Nanobody replacements against a Microviridae nonstructural protein

The nanobody covers a mostly helical surface on a nonstructural protein from Microviridae sp., where hydrophobic patches lie among polar and charged side chains. All structures and effects here are computed predictions, and real binding may differ.

Target sequence: MLKFMYAIYDQATQAWLEPFCQDTDAAAERQFLNVISNVELMRNAPADFDLYVIGTFSTRDGTISAKETVQKVVNGLSLVQAHNQRIAHENAQVGDVSSVQSGSESRDTTL

Starting nanobody: QVQLQESGGGLVQAGGSLRLSCAASGYDLSFTSMGWYRQAPGKEREFVAAIYLLDEISYADSVKGRFTISRDNAKNTVYLQMNSLKPEDTAVYYCAAVGGDYDRERYWGQGTQVTVSS

Numbering runs sequentially along each chain, not by an antibody scheme. Residues are the nanobody's unless marked as the target's. Each mutant is compared with the parent, the best design so far.

The first mutant has glycine in place of Ser33, which grazes target Ile87, tyrosine in place of Arg104, which salt-bridges target Glu90, and leucine in place of Arg106, which hydrogen-bonds target Asn91. The complex is predicted to be much weaker than the parent's. No reliable pose emerges, but losing both arginines' polar contacts is a plausible cause.

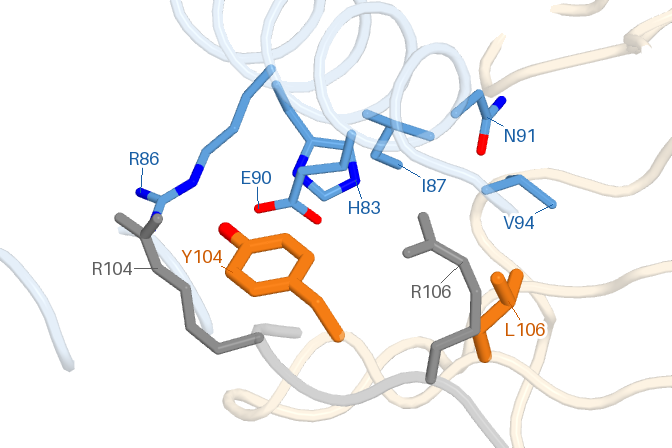
Leu106 and Tyr104 near target Glu90 and Asn91, with old side chains gray, new ones orange and target residues blue. Only one of the repeated predictions is pictured each time, with dashes for its possible hydrogen bonds; the discussion ignores those that don't recur across predictions.

Next, aspartate goes in place of Ser33, tryptophan in place of the contact-free Gly100, and glutamine in place of Asp103, which touches target His83 and Arg86. Predicted binding drops sharply. Asp33 hydrogen-bonds target His83 and Trp100 covers target Leu33, Asn34 and Ser37, but the nanobody shifts and CDR3 loses its backbone hydrogen bonds to target Arg86, perhaps to accommodate the indole.

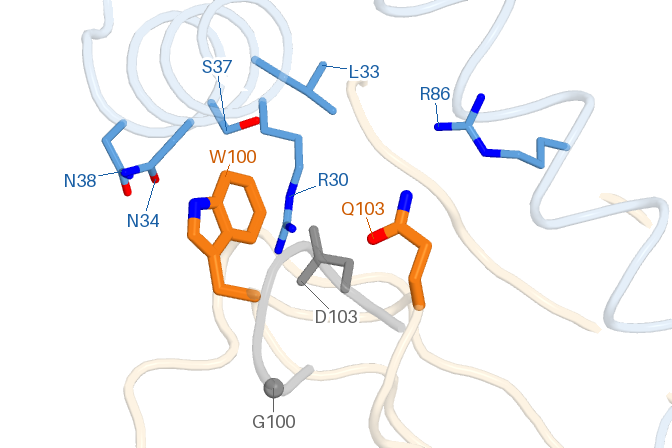
Trp100 and Gln103 near target Leu33 and Arg86, with the parent overlaid.

Now take threonine in place of Phe31, aspartate in place of Tyr52 and isoleucine in place of Leu54. These rest, respectively, on target Ser37 and Asn38, on target Asn84, Ile87, Ala88 and Asn91, and on target Arg43 and Val80. All told, this mutant is expected to bind far more weakly. Its pose is uncertain, though trading two rings for small polar groups probably sacrifices packing.

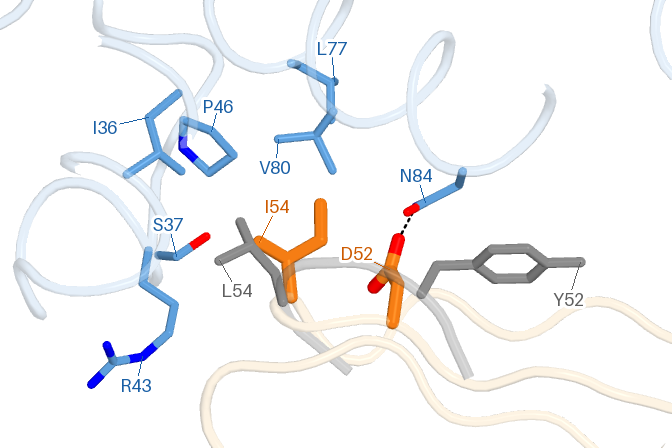
Ile54 and Asp52 near target Val80 and Asn84.

Another mutant puts glutamine in place of Phe31, alanine in place of Leu54 and histidine in place of Glu56, which hydrogen-bonds target Asn84. The modelled complex is much weaker. In a shifted pose, all three merely brush their old partners, suggesting a looser fit.

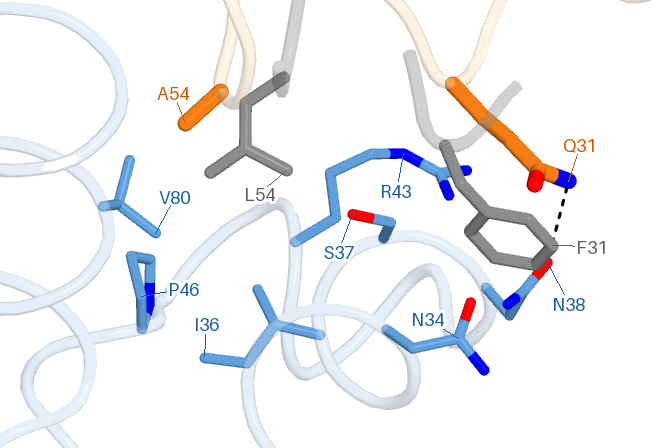
Gln31 and Ala54 near target Ser37, Arg43 and Val80.

In CDR3, aspartate goes in place of Gly100 and tyrosine in place of Asp101, which skims target Arg30. Predicted binding goes down. Asp100 finds no partner, while Tyr101 lies against target Arg30 and Leu33. That packing may not repay the shift that breaks the loop's hydrogen bonds to target Arg86.

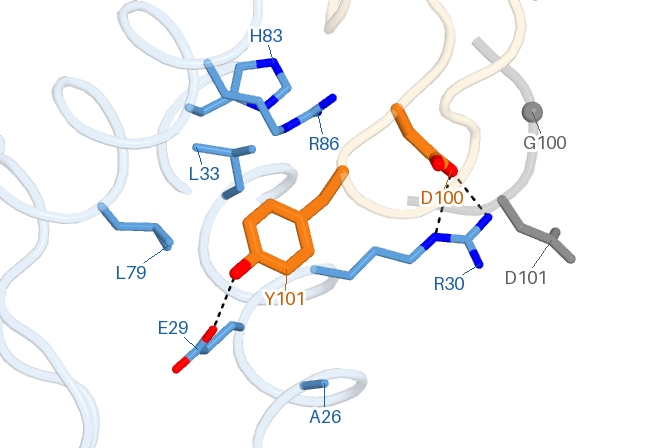
Tyr101 and Asp100 near target Arg30 and Leu33, with the parent overlaid.

Then comes leucine in place of Ser33, glutamate in place of Asp101 and alanine in place of Arg104, the partner of target Glu90. Overall, the mutant is predicted to bind more weakly. Leu33 settles against target Ile87 and Glu101 adds little, but Ala104 touches nothing, so the missing salt bridge is a suspect.

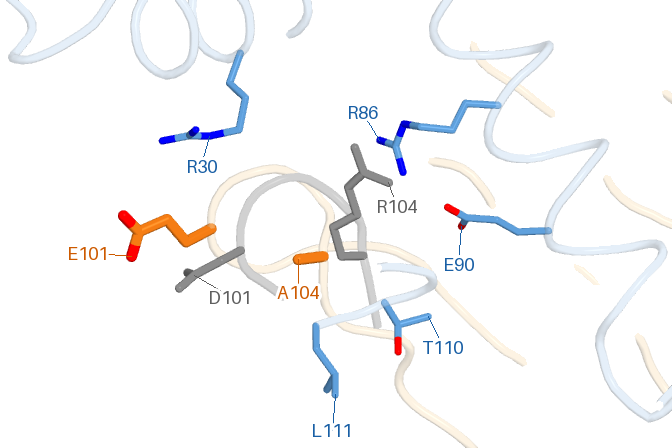
Ala104 and Glu101 near target Arg30, Arg86 and Glu90.

Try tyrosine in place of Phe31, beside target Ser37, and tryptophan in place of Tyr52, which hydrogen-bonds target Asn91. The complex is expected to be far weaker, with no dependable pose. Tryptophan keeps an aromatic face but lacks the hydroxyl and may fit poorly.

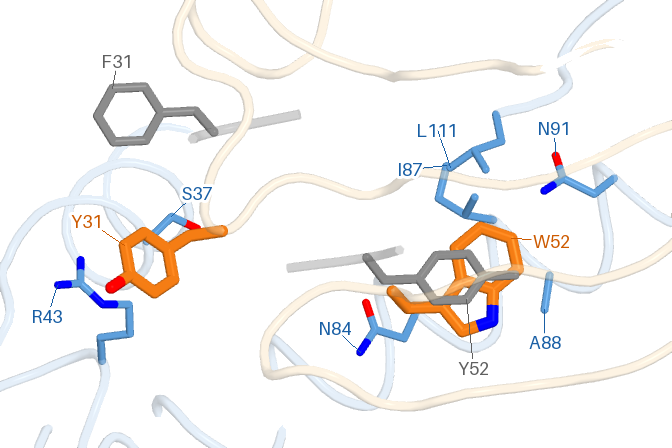
Trp52 and Tyr31 near target Ser37, Ile87 and Asn91.

Valine in place of Tyr52 and methionine in place of Arg106 change two hydrogen-bond partners of target Asn91. Computed binding falls. The nanobody moves, Val52 retains packing on target Asn84 and Ile87, and Met106 only grazes target Arg107. Neither side chain can replace the lost hydrogen bonds, which likely matters.

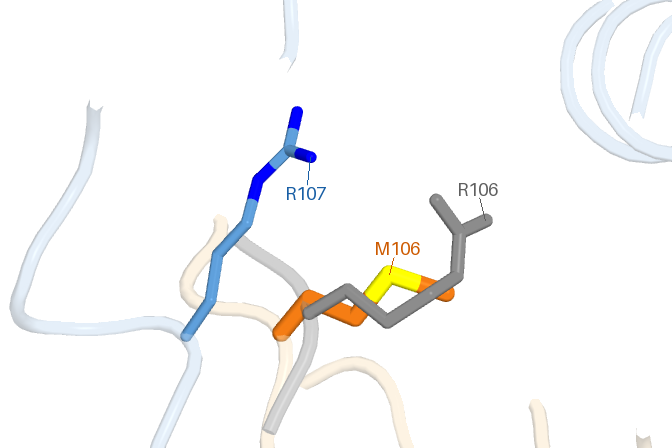
Met106 near target Arg107, with the parent overlaid.

Next are arginine in place of Ala50, barely reaching target Asn91, asparagine in place of Tyr102, which lies on target Ala26 and Arg30, and tyrosine in place of Arg104. Taken together, they give much weaker predicted binding. Without a trustworthy pose, crowding at position 50 and lost CDR3 contacts are only guesses.

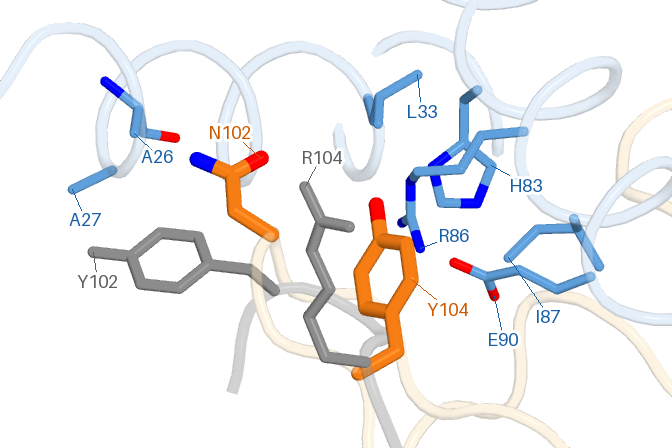
Tyr104 and Asn102, laid onto the parent's pose, near target Ala26 and Glu90.

Now threonine goes in place of Ser33, by target Ile87, and valine in place of Leu54, on target Arg43 and Val80. The complex is predicted to be about as tight as the parent's, so the parent stays. Thr33 packs against target Ile87 and Val54 keeps leucine's partners. Small gains seem to offset lost packing on target Val94.

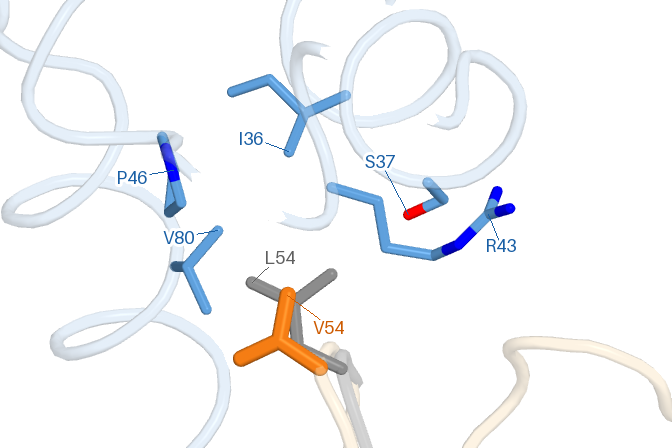
Val54 near target Arg43 and Val80.

Consider proline in place of Ala50, near target Asn91, aspartate in place of Leu54, and lysine in place of Arg104, at target Glu90. Expected binding plunges, and no pose is convincing. Proline could distort the strand, and a carboxylate is a poor match for target Val80.

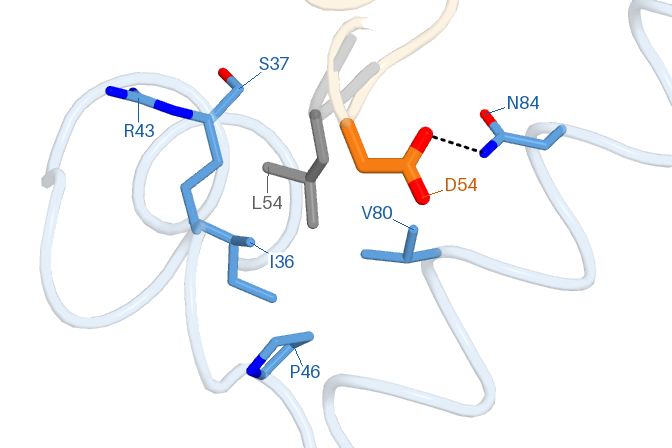
Asp54 near target Arg43, Pro46 and Val80.

Methionine in place of Glu56, the partner of target Asn84, comes with proline in place of Val98, which rests on target Ile87. On balance, this mutant is modelled as a weaker binder. Met56 finds target Val80, but Pro98 loses contact and CDR3 lets go of target Arg86, possibly because proline reshapes the loop's base.

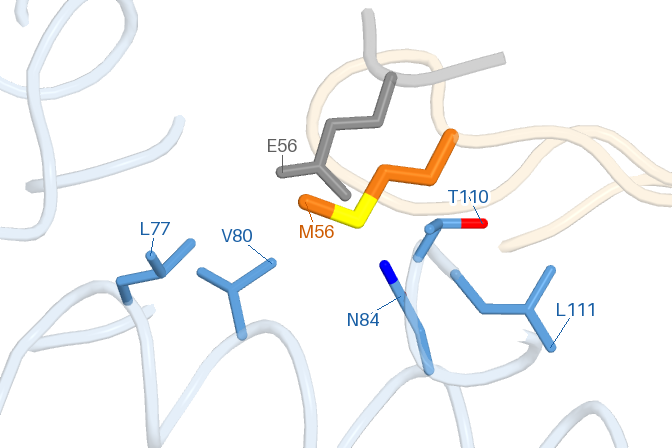
Met56 near target Val80 and Asn84.

Next is asparagine in place of Ser33 and tryptophan in place of Asp101, which lightly touch target Ile87 and Arg30, respectively. The predicted complex is much weaker. Asn33 hydrogen-bonds target His83 and Trp101 spreads over target Arg30, Leu33 and His83. As with tyrosine, the ring may displace its neighbors, since Tyr102 and Asp103 lose contacts.

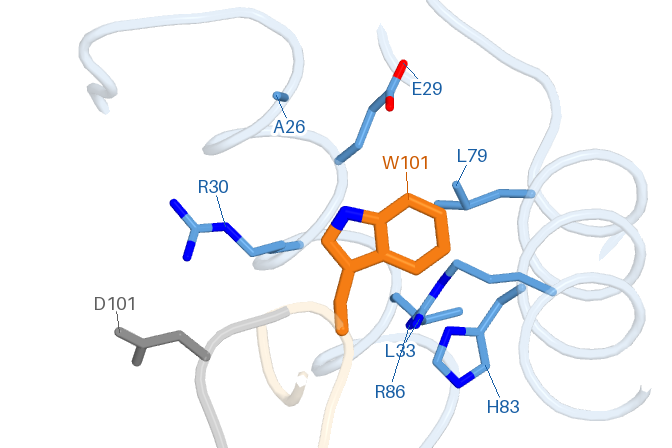
Trp101 near target Arg30, Leu33 and His83, with the parent overlaid.

Now arginine goes in place of Glu56, at target Asn84, and glutamate in place of Asp103, at target His83 and Arg86. Predicted binding goes up, and this mutant becomes the parent. Arg56 packs against target Leu111 and hydrogen-bonds its backbone, while Glu103 has no steady partner. As the pose shifts, Thr32 hydrogen-bonds target His83 and Phe31 leaves target Ser37. Arginine's reach to the target's C-terminus probably helps, though neither replacement is tested alone.

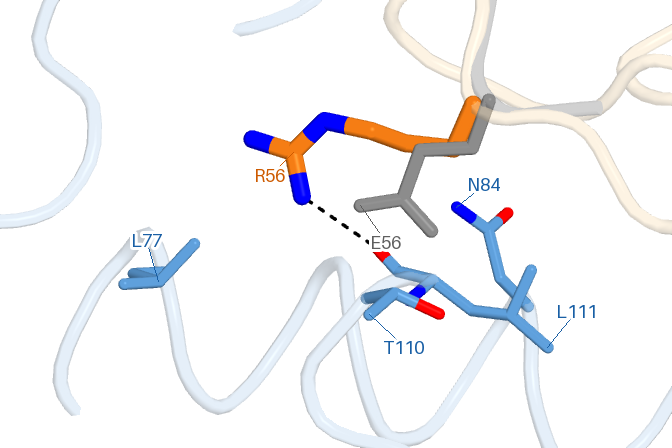
Arg56 near target Asn84, Thr110 and Leu111.

On this parent, tyrosine goes in place of Ser58, which skims target Leu111, and glutamine in place of the unpartnered Glu103. All told, the mutant is expected to bind far more weakly. It has no reliable pose, and the old contacts do not explain why.

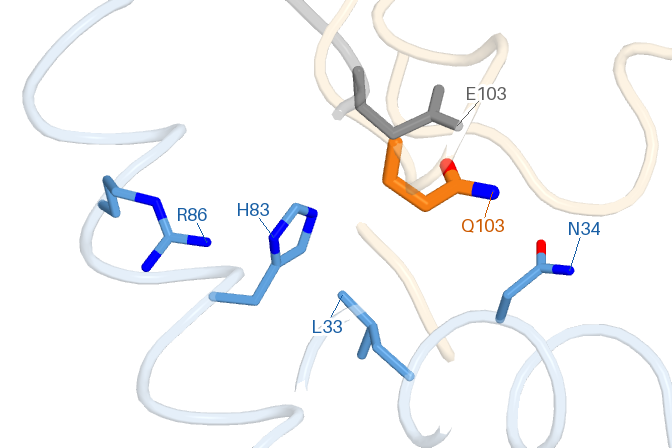
Gln103 near target His83 and Arg86.

Then take isoleucine in place of Leu53, on target Leu33 and His83, isoleucine in place of Leu54, on target Pro46 and Val80 among others, and leucine in place of Arg106, at target Asn91. The computed complex is much weaker, and its pose is unresolved. Altered branching may spoil the CDR2 fit, and leucine cannot supply arginine's hydrogen bond.

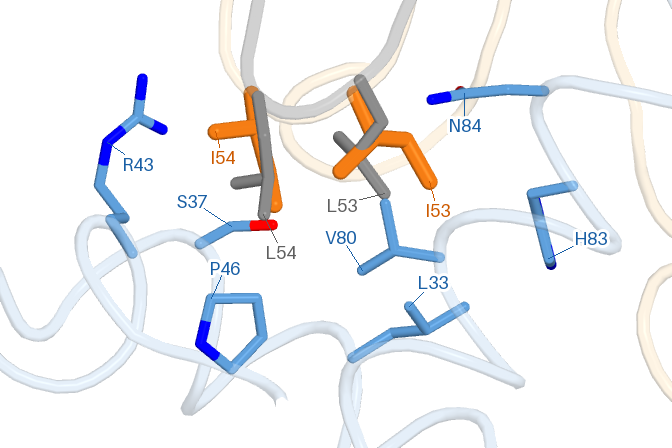
Ile53 and Ile54 near target Leu33, Val80 and His83.

Another mutant has isoleucine in place of Phe31, now without a partner, threonine in place of Ile57, which brushes target Leu111, and valine in place of Gly100, which brushes target Arg30. Expected binding rises, making this the new parent. Val100 packs on target Leu33 and Asn34, while Ile31 and Thr57 touch only lightly. The pose adjusts and Ser30 hydrogen-bonds target Asn34. Valine may fill this spot without tryptophan's bulk, but the three replacements share the credit.

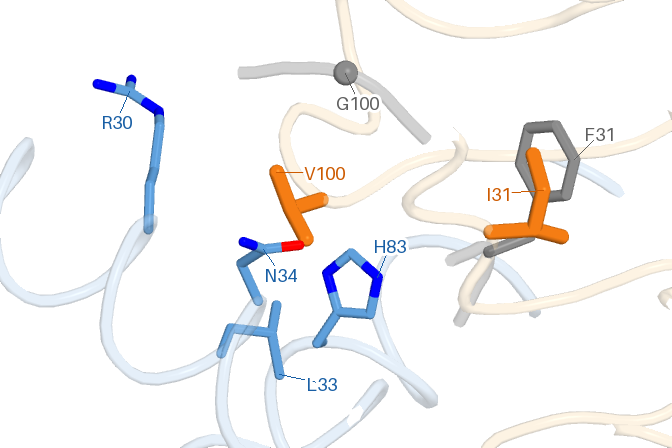
Val100 and Ile31 near target Leu33 and Asn34, with the previous parent overlaid.

Next come phenylalanine in place of Leu53, on target Ser37 and Val80, glutamate in place of the contact-free Tyr59, and aspartate in place of Tyr102, now on target Arg86. Overall, the mutant is predicted to bind more weakly. Phe53 extends to target Leu33, Ile36 and His83, but neither new acid makes contact. Ser30 and Thr32 lose their hydrogen bonds in the shifted pose, which may outweigh the extra packing.

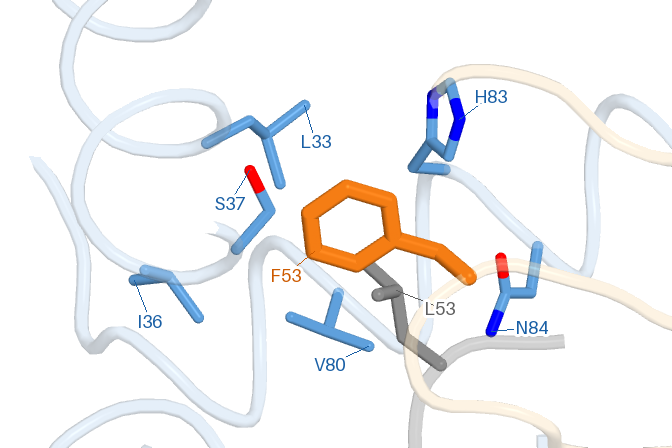
Phe53 near target Leu33, Ile36 and His83.

Now isoleucine goes in place of Leu29, barely touching target Asn38, phenylalanine in place of Leu54, on target Pro46 and Val80, and leucine in place of Asp101, against target Arg30. The modelled complex is far weaker. Ile29 loses contact, Phe54 adds target Arg43, and Leu101 moves to target Leu33 and Asn34. Again the nanobody shifts and the Ser30 and Thr32 hydrogen bonds disappear, a likely cost.

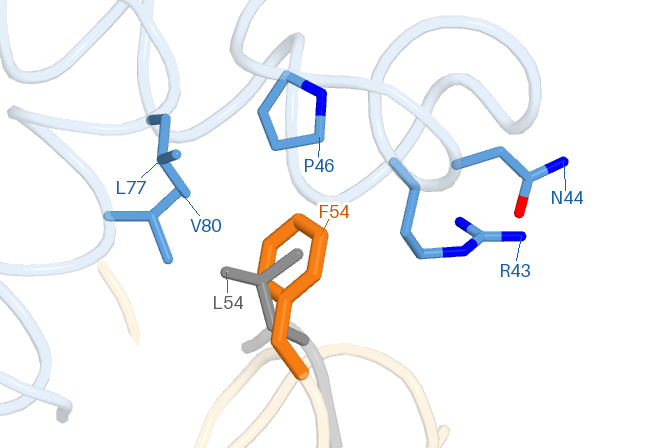
Phe54 near target Arg43, Pro46 and Val80.

The best design overall carries Ile31, Arg56, Thr57, Val100 and Glu103. It is predicted to bind far better than the starting nanobody, with a confidently modelled interface.

Final nanobody: QVQLQESGGGLVQAGGSLRLSCAASGYDLSITSMGWYRQAPGKEREFVAAIYLLDRTSYADSVKGRFTISRDNAKNTVYLQMNSLKPEDTAVYYCAAVGVDYERERYWGQGTQVTVSS

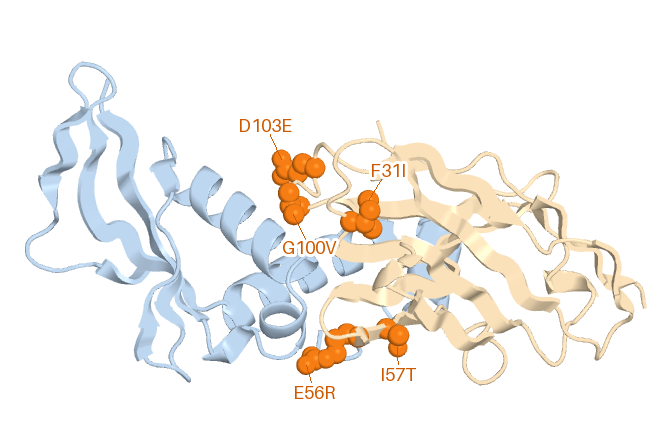
The final complex, with the target pale blue, the nanobody pale orange and side chains that differ from the start as orange spheres.

The predictions favor a binder anchored on the target helix running from Val80 to Asn91. That means tyrosine at 52, to cover target Ile87 and hydrogen-bond target Asn91, supported by Tyr37 and Phe47, and arginine at 106 for target Glu90 and Asn91. Around target Val80 they favor leucine at 53 and leucine or possibly valine at 54. At the edges, they favor arginine at 56 reaching target Thr110 and Leu111, a compact hydrophobe at 100 on target Leu33, and small hydroxyl side chains at 30 and 32 for target Asn34 and His83.

Avoid large rings at 100 and 101, and be wary of replacing Tyr52, Asp101, Tyr102, Arg104 or Arg106, since every mutant that does so is predicted to bind more weakly. Those replacements all come in combination, so individual blame is uncertain. On this surface, added packing often fails to pay when the binder shifts and gives up hydrogen bonds elsewhere.